# Substitutions in a nanobody directed at a bacterial DUF1579 protein

The target is a bacterial DUF1579 domain-containing protein. Its site combines strands bearing aromatic, aliphatic and acidic side chains with loops that present arginines, glycines and a phenylalanine.

Target sequence: MKGRHDFAFQTGEWQVRHRKLVRRLAGCRRWYEFGGTCRGWEVLGGAGNVDDHWLDDPGGAYAAATVRRADPATGLWTIWWMDQRFPGLAAPLEGRFEKGIGTFFGVDELEGQPIVMRFIWSRICANSARWEQAFSADGGTSWETNWVMDFARA

Starting nanobody (VHH) sequence: ELQLVESGGGLVQAGGSLTVSCAASGRNFSSYVLGWSRQAPGKERELVAGIYPRGVAGYADSVKGRFTISRDNAKNTLYLQMNSLKPEDTAMYYCAAAKVSPHETIFGIPWDYWGQGTQVTVSG

Folding the sequences together gives this model.
Amino acid sequence: MKGRHDFAFQTGEWQVRHRKLVRRLAGCRRWYEFGGTCRGWEVLGGAGNVDDHWLDDPGGAYAAATVRRADPATGLWTIWWMDQRFPGLAAPLEGRFEKGIGTFFGVDELEGQPIVMRFIWSRICANSARWEQAFSADGGTSWETNWVMDFARA
Amino acid sequence: ELQLVESGGGLVQAGGSLTVSCAASGRNFSSYVLGWSRQAPGKERELVAGIYPRGVAGYADSVKGRFTISRDNAKNTLYLQMNSLKPEDTAMYYCAAAKVSPHETIFGIPWDYWGQGTQVTVSG
């Protein structure tokens, strides 16, 4: 069954170091950092995964959750985010793991203009992992990384 | 479209308290991220506090623990309660609003709407 247990590494409790770019798709070079926590677990027998975050963001601390589900026939994962700042779910991303690196794409808008979003899960080890987000305003030709999470087991 | 009008500014002694308000008119107030920025003479405007549609709030380090931002979506009103005021808090205080996505940060918001400002002066 394709994709099963691809997110098993995230099971458990994590300390998370966050870095966020202050302004997106504007040539900004200013970043800020903050801490947080994450707890993750498998659902759907390993064909799904859920996490629960606390983010000590200085722009307003908040809880967030992610739900992820694999299509067992293809191994394609879909990812949905929700958090305390806004109603509803964020636009989903889709993608998969290849050789230990997870790459996921979605579409959204920034300041009324279409963008492509990219998540990358990488550097996955027993006690650490990295997640990063990037936006593209040119259909995926160039990318600006704007959020990094470094996970360390609690 | 949203129109924003601040009120409640004035002269206050150091250590004192003051609440400033921002009345909004227009549609969909509850969907906006709202904020208070301030500008002291000769300084750039700086974000003081922001609040998301569901009430999550954040603060500049210089005011954290002393200021409280809140919103009343039923009354289309934004508030800033300022306690333990210092002379350094003297500034024109501006209300602002923007629509943002969940993947943006409050510190970098290009605010869509601004009020005219209300002056807060802290003496002593």

Binding has not been measured, and all structures and outcomes described here are computed predictions. Numbering is sequential along each chain and follows no antibody scheme. Each mutant is made from, and compared with, the running best, initially the starting nanobody.

## p.Pro110Lys

If the binder takes on p.Pro110Lys in CDR3, its engagement with the target is predicted to be enhanced. Proline rests against target Arg23 and Glu111, whereas lysine keeps only the Glu111 contact. A positive side chain suits an acidic neighbour, but no salt bridge appears, so the gain may instead come from releasing proline's constraint on the backbone. This mutant becomes the running best.

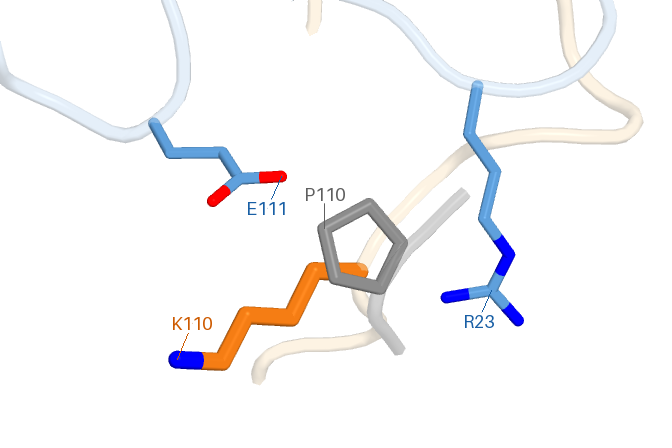
The p.Pro110Lys substitution, with the old side chain in gray, the new one in orange, and target Arg23 and Glu111 in blue. Each close-up shows one of several predicted models, with close polar atoms joined by dashes; the description keeps to bonds found in a majority of the models.

## p.Pro102Asp

If the binder is given p.Pro102Asp in CDR3, it is expected to bind about as well as before. Aspartate retains proline's backbone hydrogen bond to target Arg85 and its contact with Phe86. It also brings negative charge near target Asp83 and Asp108, apparently at little net cost. The substitution is not carried forward.

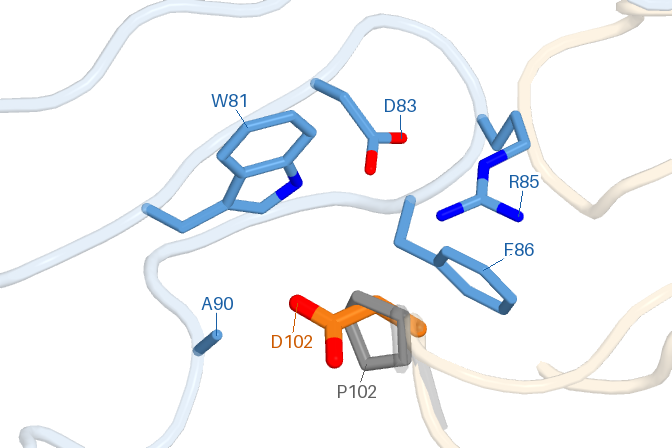
The p.Pro102Asp substitution beside target Asp83, Arg85 and Phe86.

## p.Val56Trp and p.His103Tyr

The mutant pairing p.Val56Trp in CDR2 with p.His103Tyr in CDR3 is predicted to bind far more loosely than the running best. Valine fits against target Gly60, Tyr62, Gln84 and Arg85, while tryptophan reaches only the last two. Tyrosine exchanges histidine's hydrogen bonds with target Gln133 for one with Asp108. Binder Val33 and Pro53 leave target Phe86, and binder Arg54 loses its backbone bond to target Arg85. The bulky indole may displace CDR2, although neither substitution is isolated. Both are discarded.

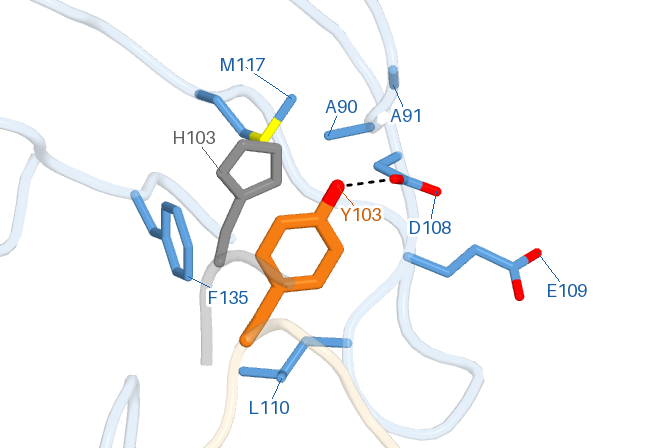
The p.His103Tyr substitution among target Asp108, Met117 and Phe135.

## p.Ile106Gln and p.Gly108Ala

With p.Ile106Gln and p.Gly108Ala in CDR3, predicted affinity decreases. Glutamine keeps isoleucine's contact with target Gly59 and adds hydrogen bonds to the backbone of Gly59 and Gly60. Alanine touches target Arg23 but lacks glycine's backbone bond to Val22, and binder Pro102 loses its bond to target Arg85. The new polar contacts may not repay these backbone losses, and neither substitution is kept.

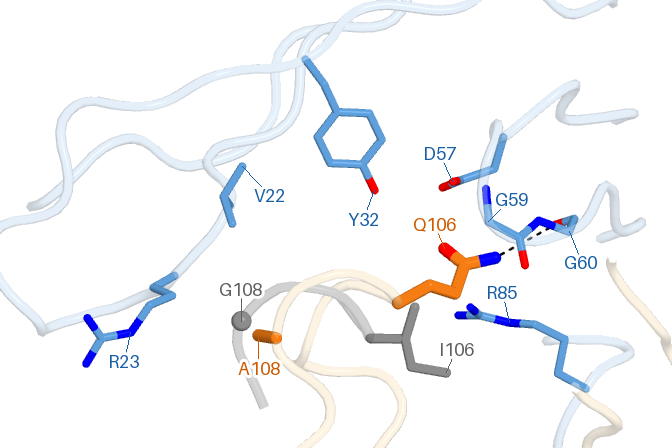
The p.Ile106Gln and p.Gly108Ala substitutions near target Val22, Arg23, Gly59 and Gly60.

## p.Val56Gly and p.Thr105Asn

Combining p.Val56Gly in CDR2 with p.Thr105Asn in CDR3 is strongly unfavorable for predicted binding. Glycine gives up valine's packing and only grazes target Gly60 and Ala61. Threonine contacts target Val22 and Arg24 and hydrogen-bonds to Tyr32, whereas asparagine lies against Tyr32 and bonds to the backbone of Leu21 and Val22. The space vacated by valine is a plausible cause, though the two effects cannot be separated. The running best stands.

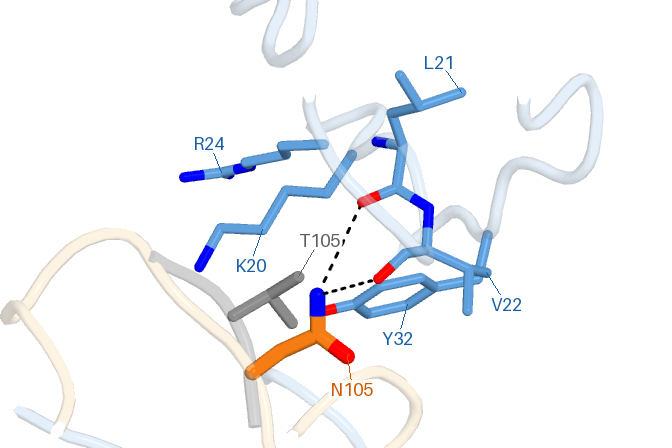
The p.Thr105Asn substitution beside target Leu21, Val22, Arg24 and Tyr32.

## p.His103Tyr and p.Lys110Pro

If CDR3 takes on p.His103Tyr and p.Lys110Pro, engagement is expected to be impaired. Tyrosine loses histidine's hydrogen bonds to target Gln133, but reaches Ala90 and Phe119 and bonds to the Ala91 backbone. Proline regains its contact with target Arg23. Reversing the earlier gain at binder position 110 could account for the decline, so tyrosine's own effect remains uncertain. The pair is dropped.

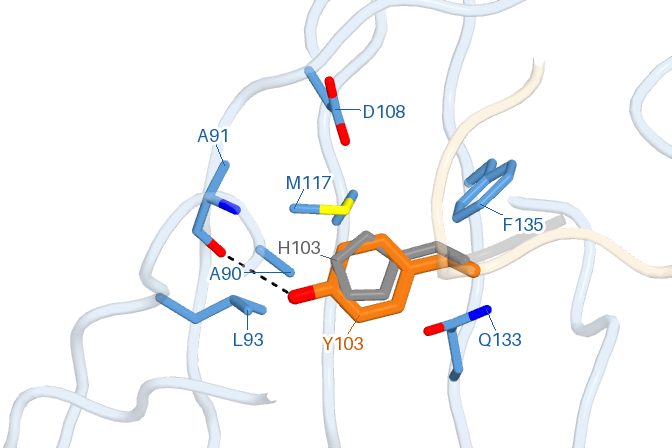
The p.His103Tyr substitution among target Ala90, Ala91, Gln133 and Phe135.

## p.Arg54Gln and p.Ser101Lys

Given p.Arg54Gln in CDR2 and p.Ser101Lys in CDR3, the nanobody is predicted to bind much as before. Glutamine preserves arginine's backbone bond to target Arg85 and its packing along Arg85 to Pro87, adding Gln84. Lysine replaces serine's hydrogen bond to target Asp108 with a salt bridge, whose benefit may be offset by the cost of stripping water from the charges. Neither is retained.

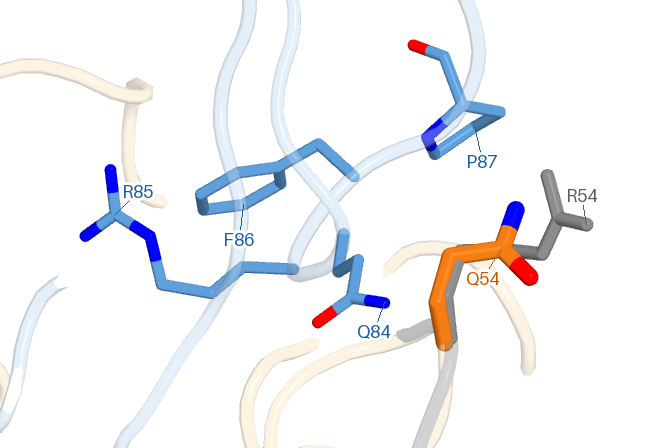
The p.Arg54Gln substitution alongside target Gln84, Arg85, Phe86 and Pro87.

## p.Thr105Phe

The CDR3 mutant p.Thr105Phe is modelled as a looser binder than the running best. Phenylalanine contacts target Val22, Tyr32 and Gly59 but cannot supply threonine's hydrogen bond to Tyr32. Binder Phe107 also loses its hold on target Tyr32 and Pro58, suggesting that the two rings compete for one surface. Threonine stays.

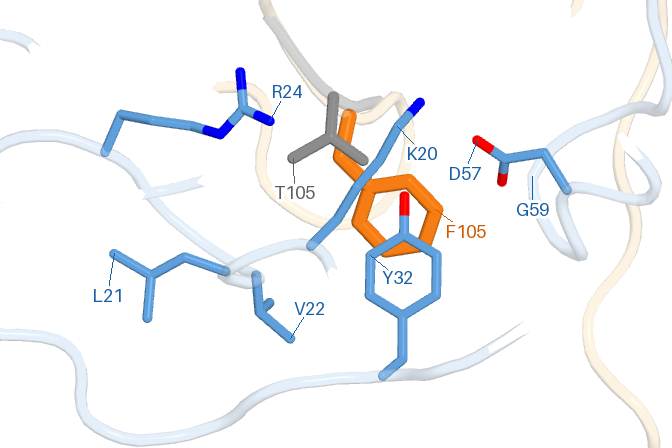
The p.Thr105Phe substitution near target Val22, Tyr32 and Gly59.

## p.Tyr52Glu

The predicted affinity of the CDR2 mutant p.Tyr52Glu falls sharply. Tyrosine lies against both target Arg85 and Phe86, while glutamate meets only Arg85 and forms no salt bridge. Binder Val33 and Pro53 lose target Phe86, and the backbone bond from binder Arg54 to target Arg85 disappears. Complementary charge seems unable to replace a ring that organizes its neighbours, and the mutant is set aside.

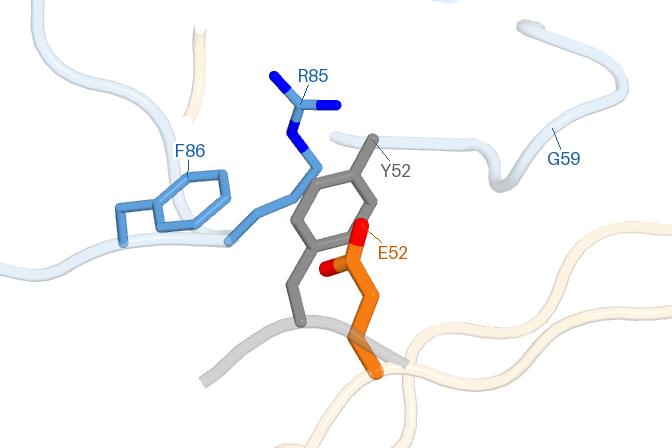
The p.Tyr52Glu substitution with target Gly59, Arg85 and Phe86.

## p.Tyr52Ile

At the same position, p.Tyr52Ile is highly unfavorable for computed binding. Isoleucine keeps contact with target Arg85 but not Phe86. Binder Pro53 and Arg54 also come away from that phenylalanine, and the latter's backbone bond is again lost. Hydrophobicity alone appears insufficient, perhaps because a branched side chain cannot reproduce a flat aromatic face. Tyrosine stays.

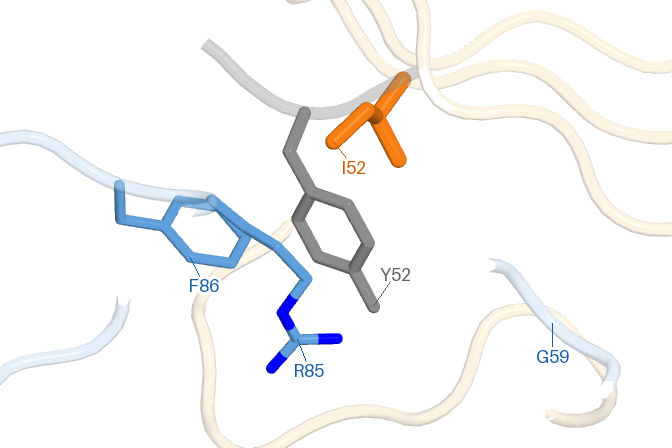
The p.Tyr52Ile substitution with target Gly59, Arg85 and Phe86.

## p.Ile106Met

If the binder takes on p.Ile106Met in CDR3, its predicted engagement improves. Both side chains rest on target Gly59. Binder Thr105 gains a hydrogen bond to the target Val22 backbone, while binder Glu104 loses its backbone bond to target Arg85 and binder Lys110 approaches the like-charged target Arg23. These mixed changes do not clearly explain the gain, though unbranched methionine may settle more easily against the glycine. This mutant becomes the running best.

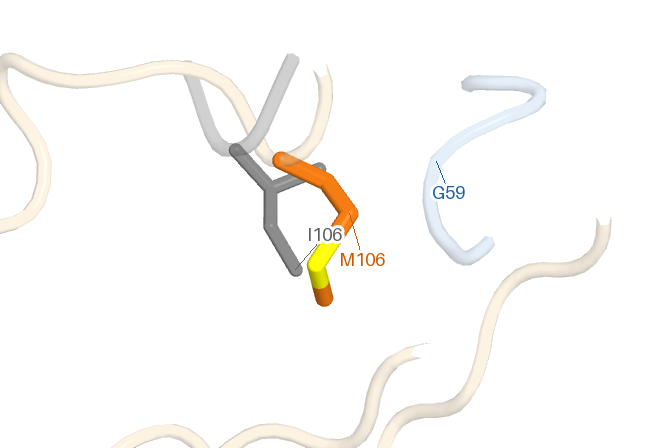
The p.Ile106Met substitution against target Gly59.

## p.Lys110Ser

If CDR3 is given p.Lys110Ser, binding is expected to be essentially unchanged. Lysine contacts target Glu111 but sits near the positive Arg23, whereas serine scarcely reaches either. Lost packing and relieved repulsion may cancel, and the result fits the idea that removing proline matters more than adding charge. Lysine is retained.

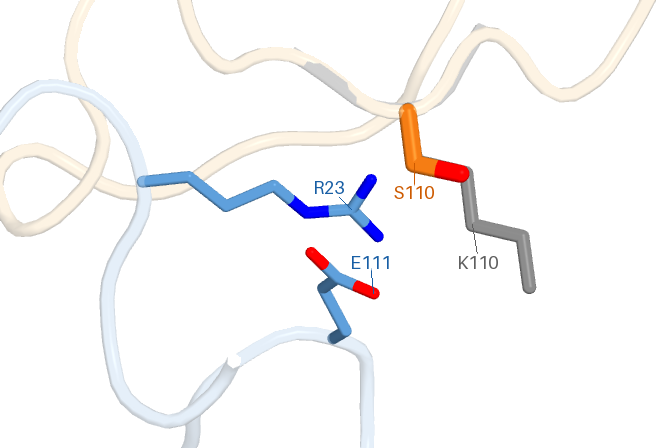
The p.Lys110Ser substitution near target Arg23 and Glu111.

## p.Tyr52Gly

The CDR2 mutant p.Tyr52Gly is predicted to bind more loosely than the running best. Tyrosine's packing against target Arg85 and Phe86 vanishes, and glycine makes no persistent contact. Binder Val33 loses target Phe86, binder Val56 loses target Tyr62, and binder Arg54 loses its backbone bond. The ring again appears to support the surrounding interface, and it is kept.

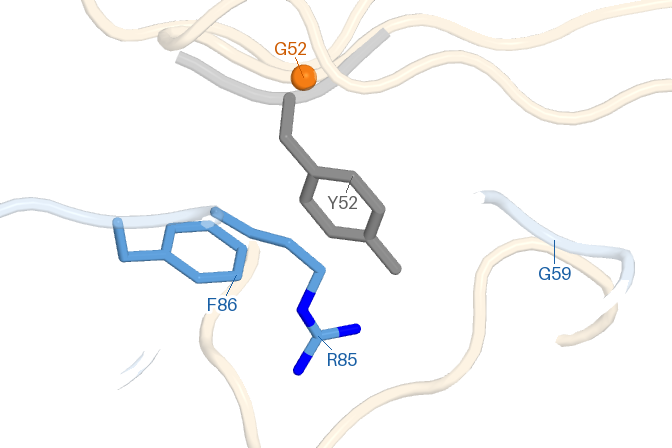
The p.Tyr52Gly substitution with target Gly59, Arg85 and Phe86.

## p.Tyr59Phe

With p.Tyr59Phe in CDR2, computed affinity is roughly maintained. Either ring only brushes target Pro58, so the hydroxyl probably contributes little at this peripheral position. The running best is unchanged.

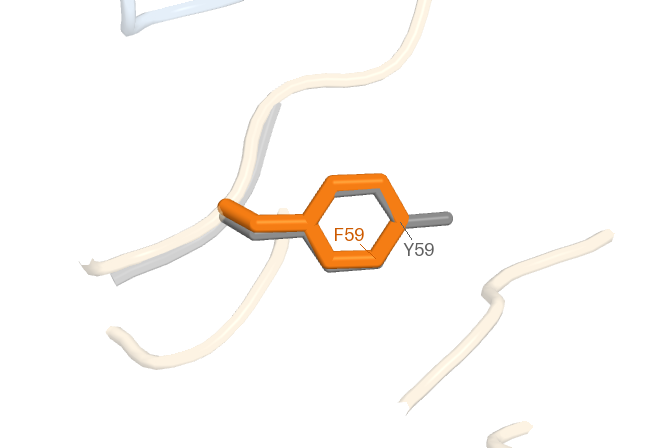
The p.Tyr59Phe substitution, with no target residue close enough to be drawn.

## p.Val33Thr and p.Arg54Gly

Together, p.Val33Thr in CDR1 and p.Arg54Gly in CDR2 are favorable for predicted binding. Threonine retains little of valine's contact with target Phe86. Glycine sheds arginine's packing along target Arg85 to Pro87 but keeps the backbone bond to Arg85. Binder Glu104 regains its own backbone bond to that residue, while binder Phe107 leaves target Tyr32 and Pro58. Removing a positive charge beside target Arg85 may help, but neither substitution can be credited alone. Both enter the running best.

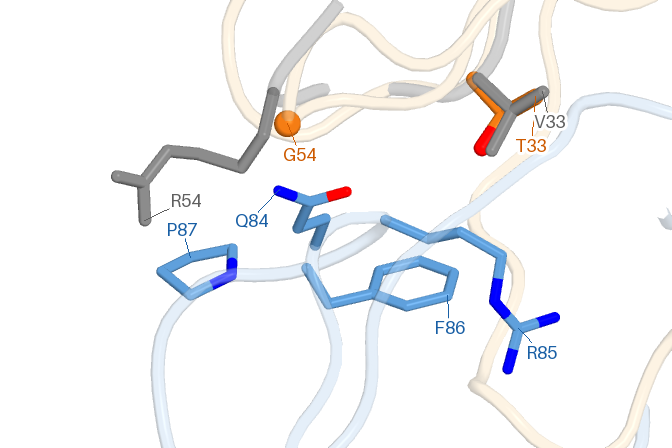
The p.Arg54Gly and p.Val33Thr substitutions around target Gln84, Arg85, Phe86 and Pro87.

## p.Ser101Tyr and p.His103Leu

If CDR3 takes on p.Ser101Tyr and p.His103Leu, modelled engagement weakens. Where serine makes only glancing contacts, tyrosine reaches target Ala90 and bonds to the Leu89 backbone. Leucine loses histidine's hydrogen bond to target Asp108 and trades Met117 for Leu110, while binder Pro102 loses its backbone bond to target Arg85. Either the lost polar partner or the added bulk could be responsible, and both substitutions are discarded.

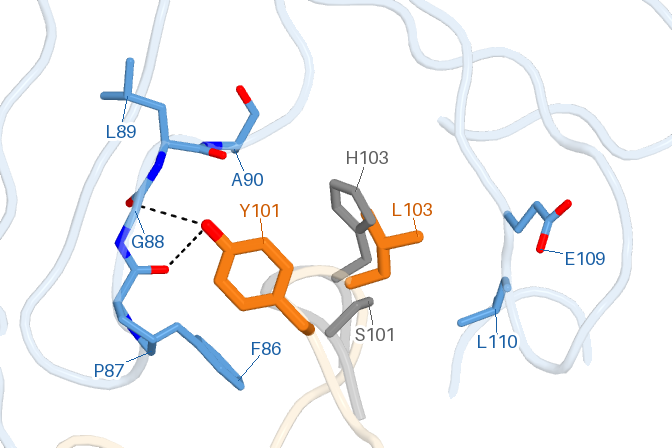
The p.His103Leu and p.Ser101Tyr substitutions near target Phe86, Leu89, Ala90 and Leu110.

## p.Val100Ile

Given p.Val100Ile in CDR3, the nanobody is predicted to bind less well. Both residues contact target Phe86, but the surrounding contacts rearrange: binder Ser101 gains a hydrogen bond to target Asp108, while binder His103 loses its bond and packing there. The extra methylene may nudge the loop into a poorer fit, and valine stays.

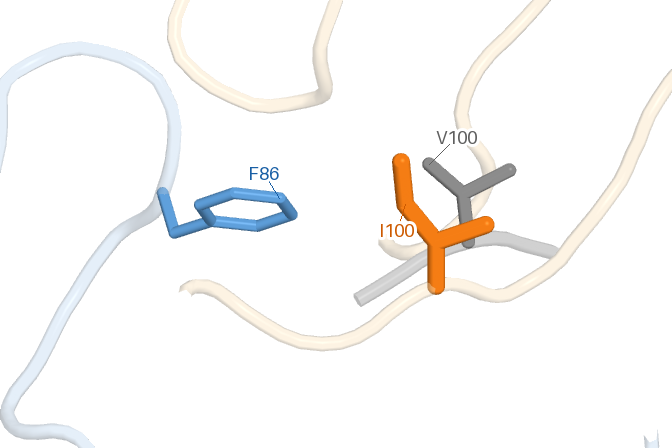
The p.Val100Ile substitution against target Phe86.

## The design carrying p.Val33Thr, p.Arg54Gly, p.Ile106Met and p.Pro110Lys

The best design overall carries these four substitutions. It is predicted to bind far better than the starting nanobody, and its interface is modelled with confidence.

Final sequence: ELQLVESGGGLVQAGGSLTVSCAASGRNFSSYTLGWSRQAPGKERELVAGIYPGGVAGYADSVKGRFTISRDNAKNTLYLQMNSLKPEDTAMYYCAAAKVSPHETMFGIKWDYWGQGTQVTVSG

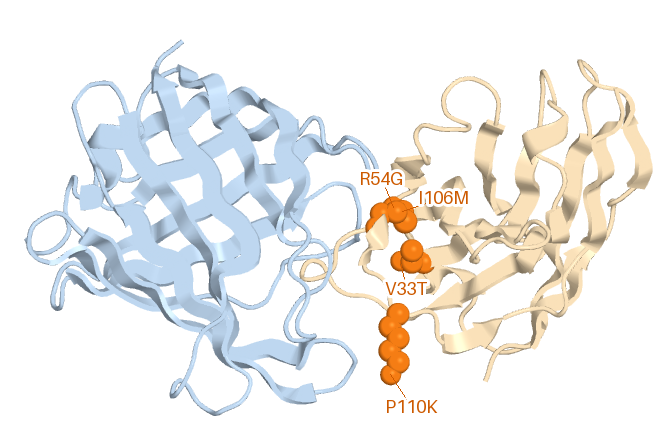
The whole final complex, with the target in pale blue, the binder in pale orange and the side chains that differ from the start as orange spheres.

The predictions favor a binder that encloses target Arg85 and Phe86 with closely fitted side chains and backbone hydrogen bonds. Binder position 52 is best served by its aromatic tyrosine, which outperforms glutamate, isoleucine and glycine, and position 100 by valine rather than isoleucine. Valine also seems preferable at binder position 56, although that evidence comes from paired substitutions. Position 54 appears to need only its backbone bond, and glycine there is favored in combination with threonine at 33.

Further along the binder's CDR3, the predictions favor a small polar threonine at 105, flexible methionine at 106, and lysine or serine rather than proline at 110. Paired substitutions tentatively support keeping binder Gly108, and binder His103 against target Asp108, Met117 and Phe135. The changes to avoid are those that add bulk at snug positions or disturb the packing and backbone bonds around target Arg85 and Phe86, since extra hydrogen bonds or a salt bridge do not reliably improve predicted binding.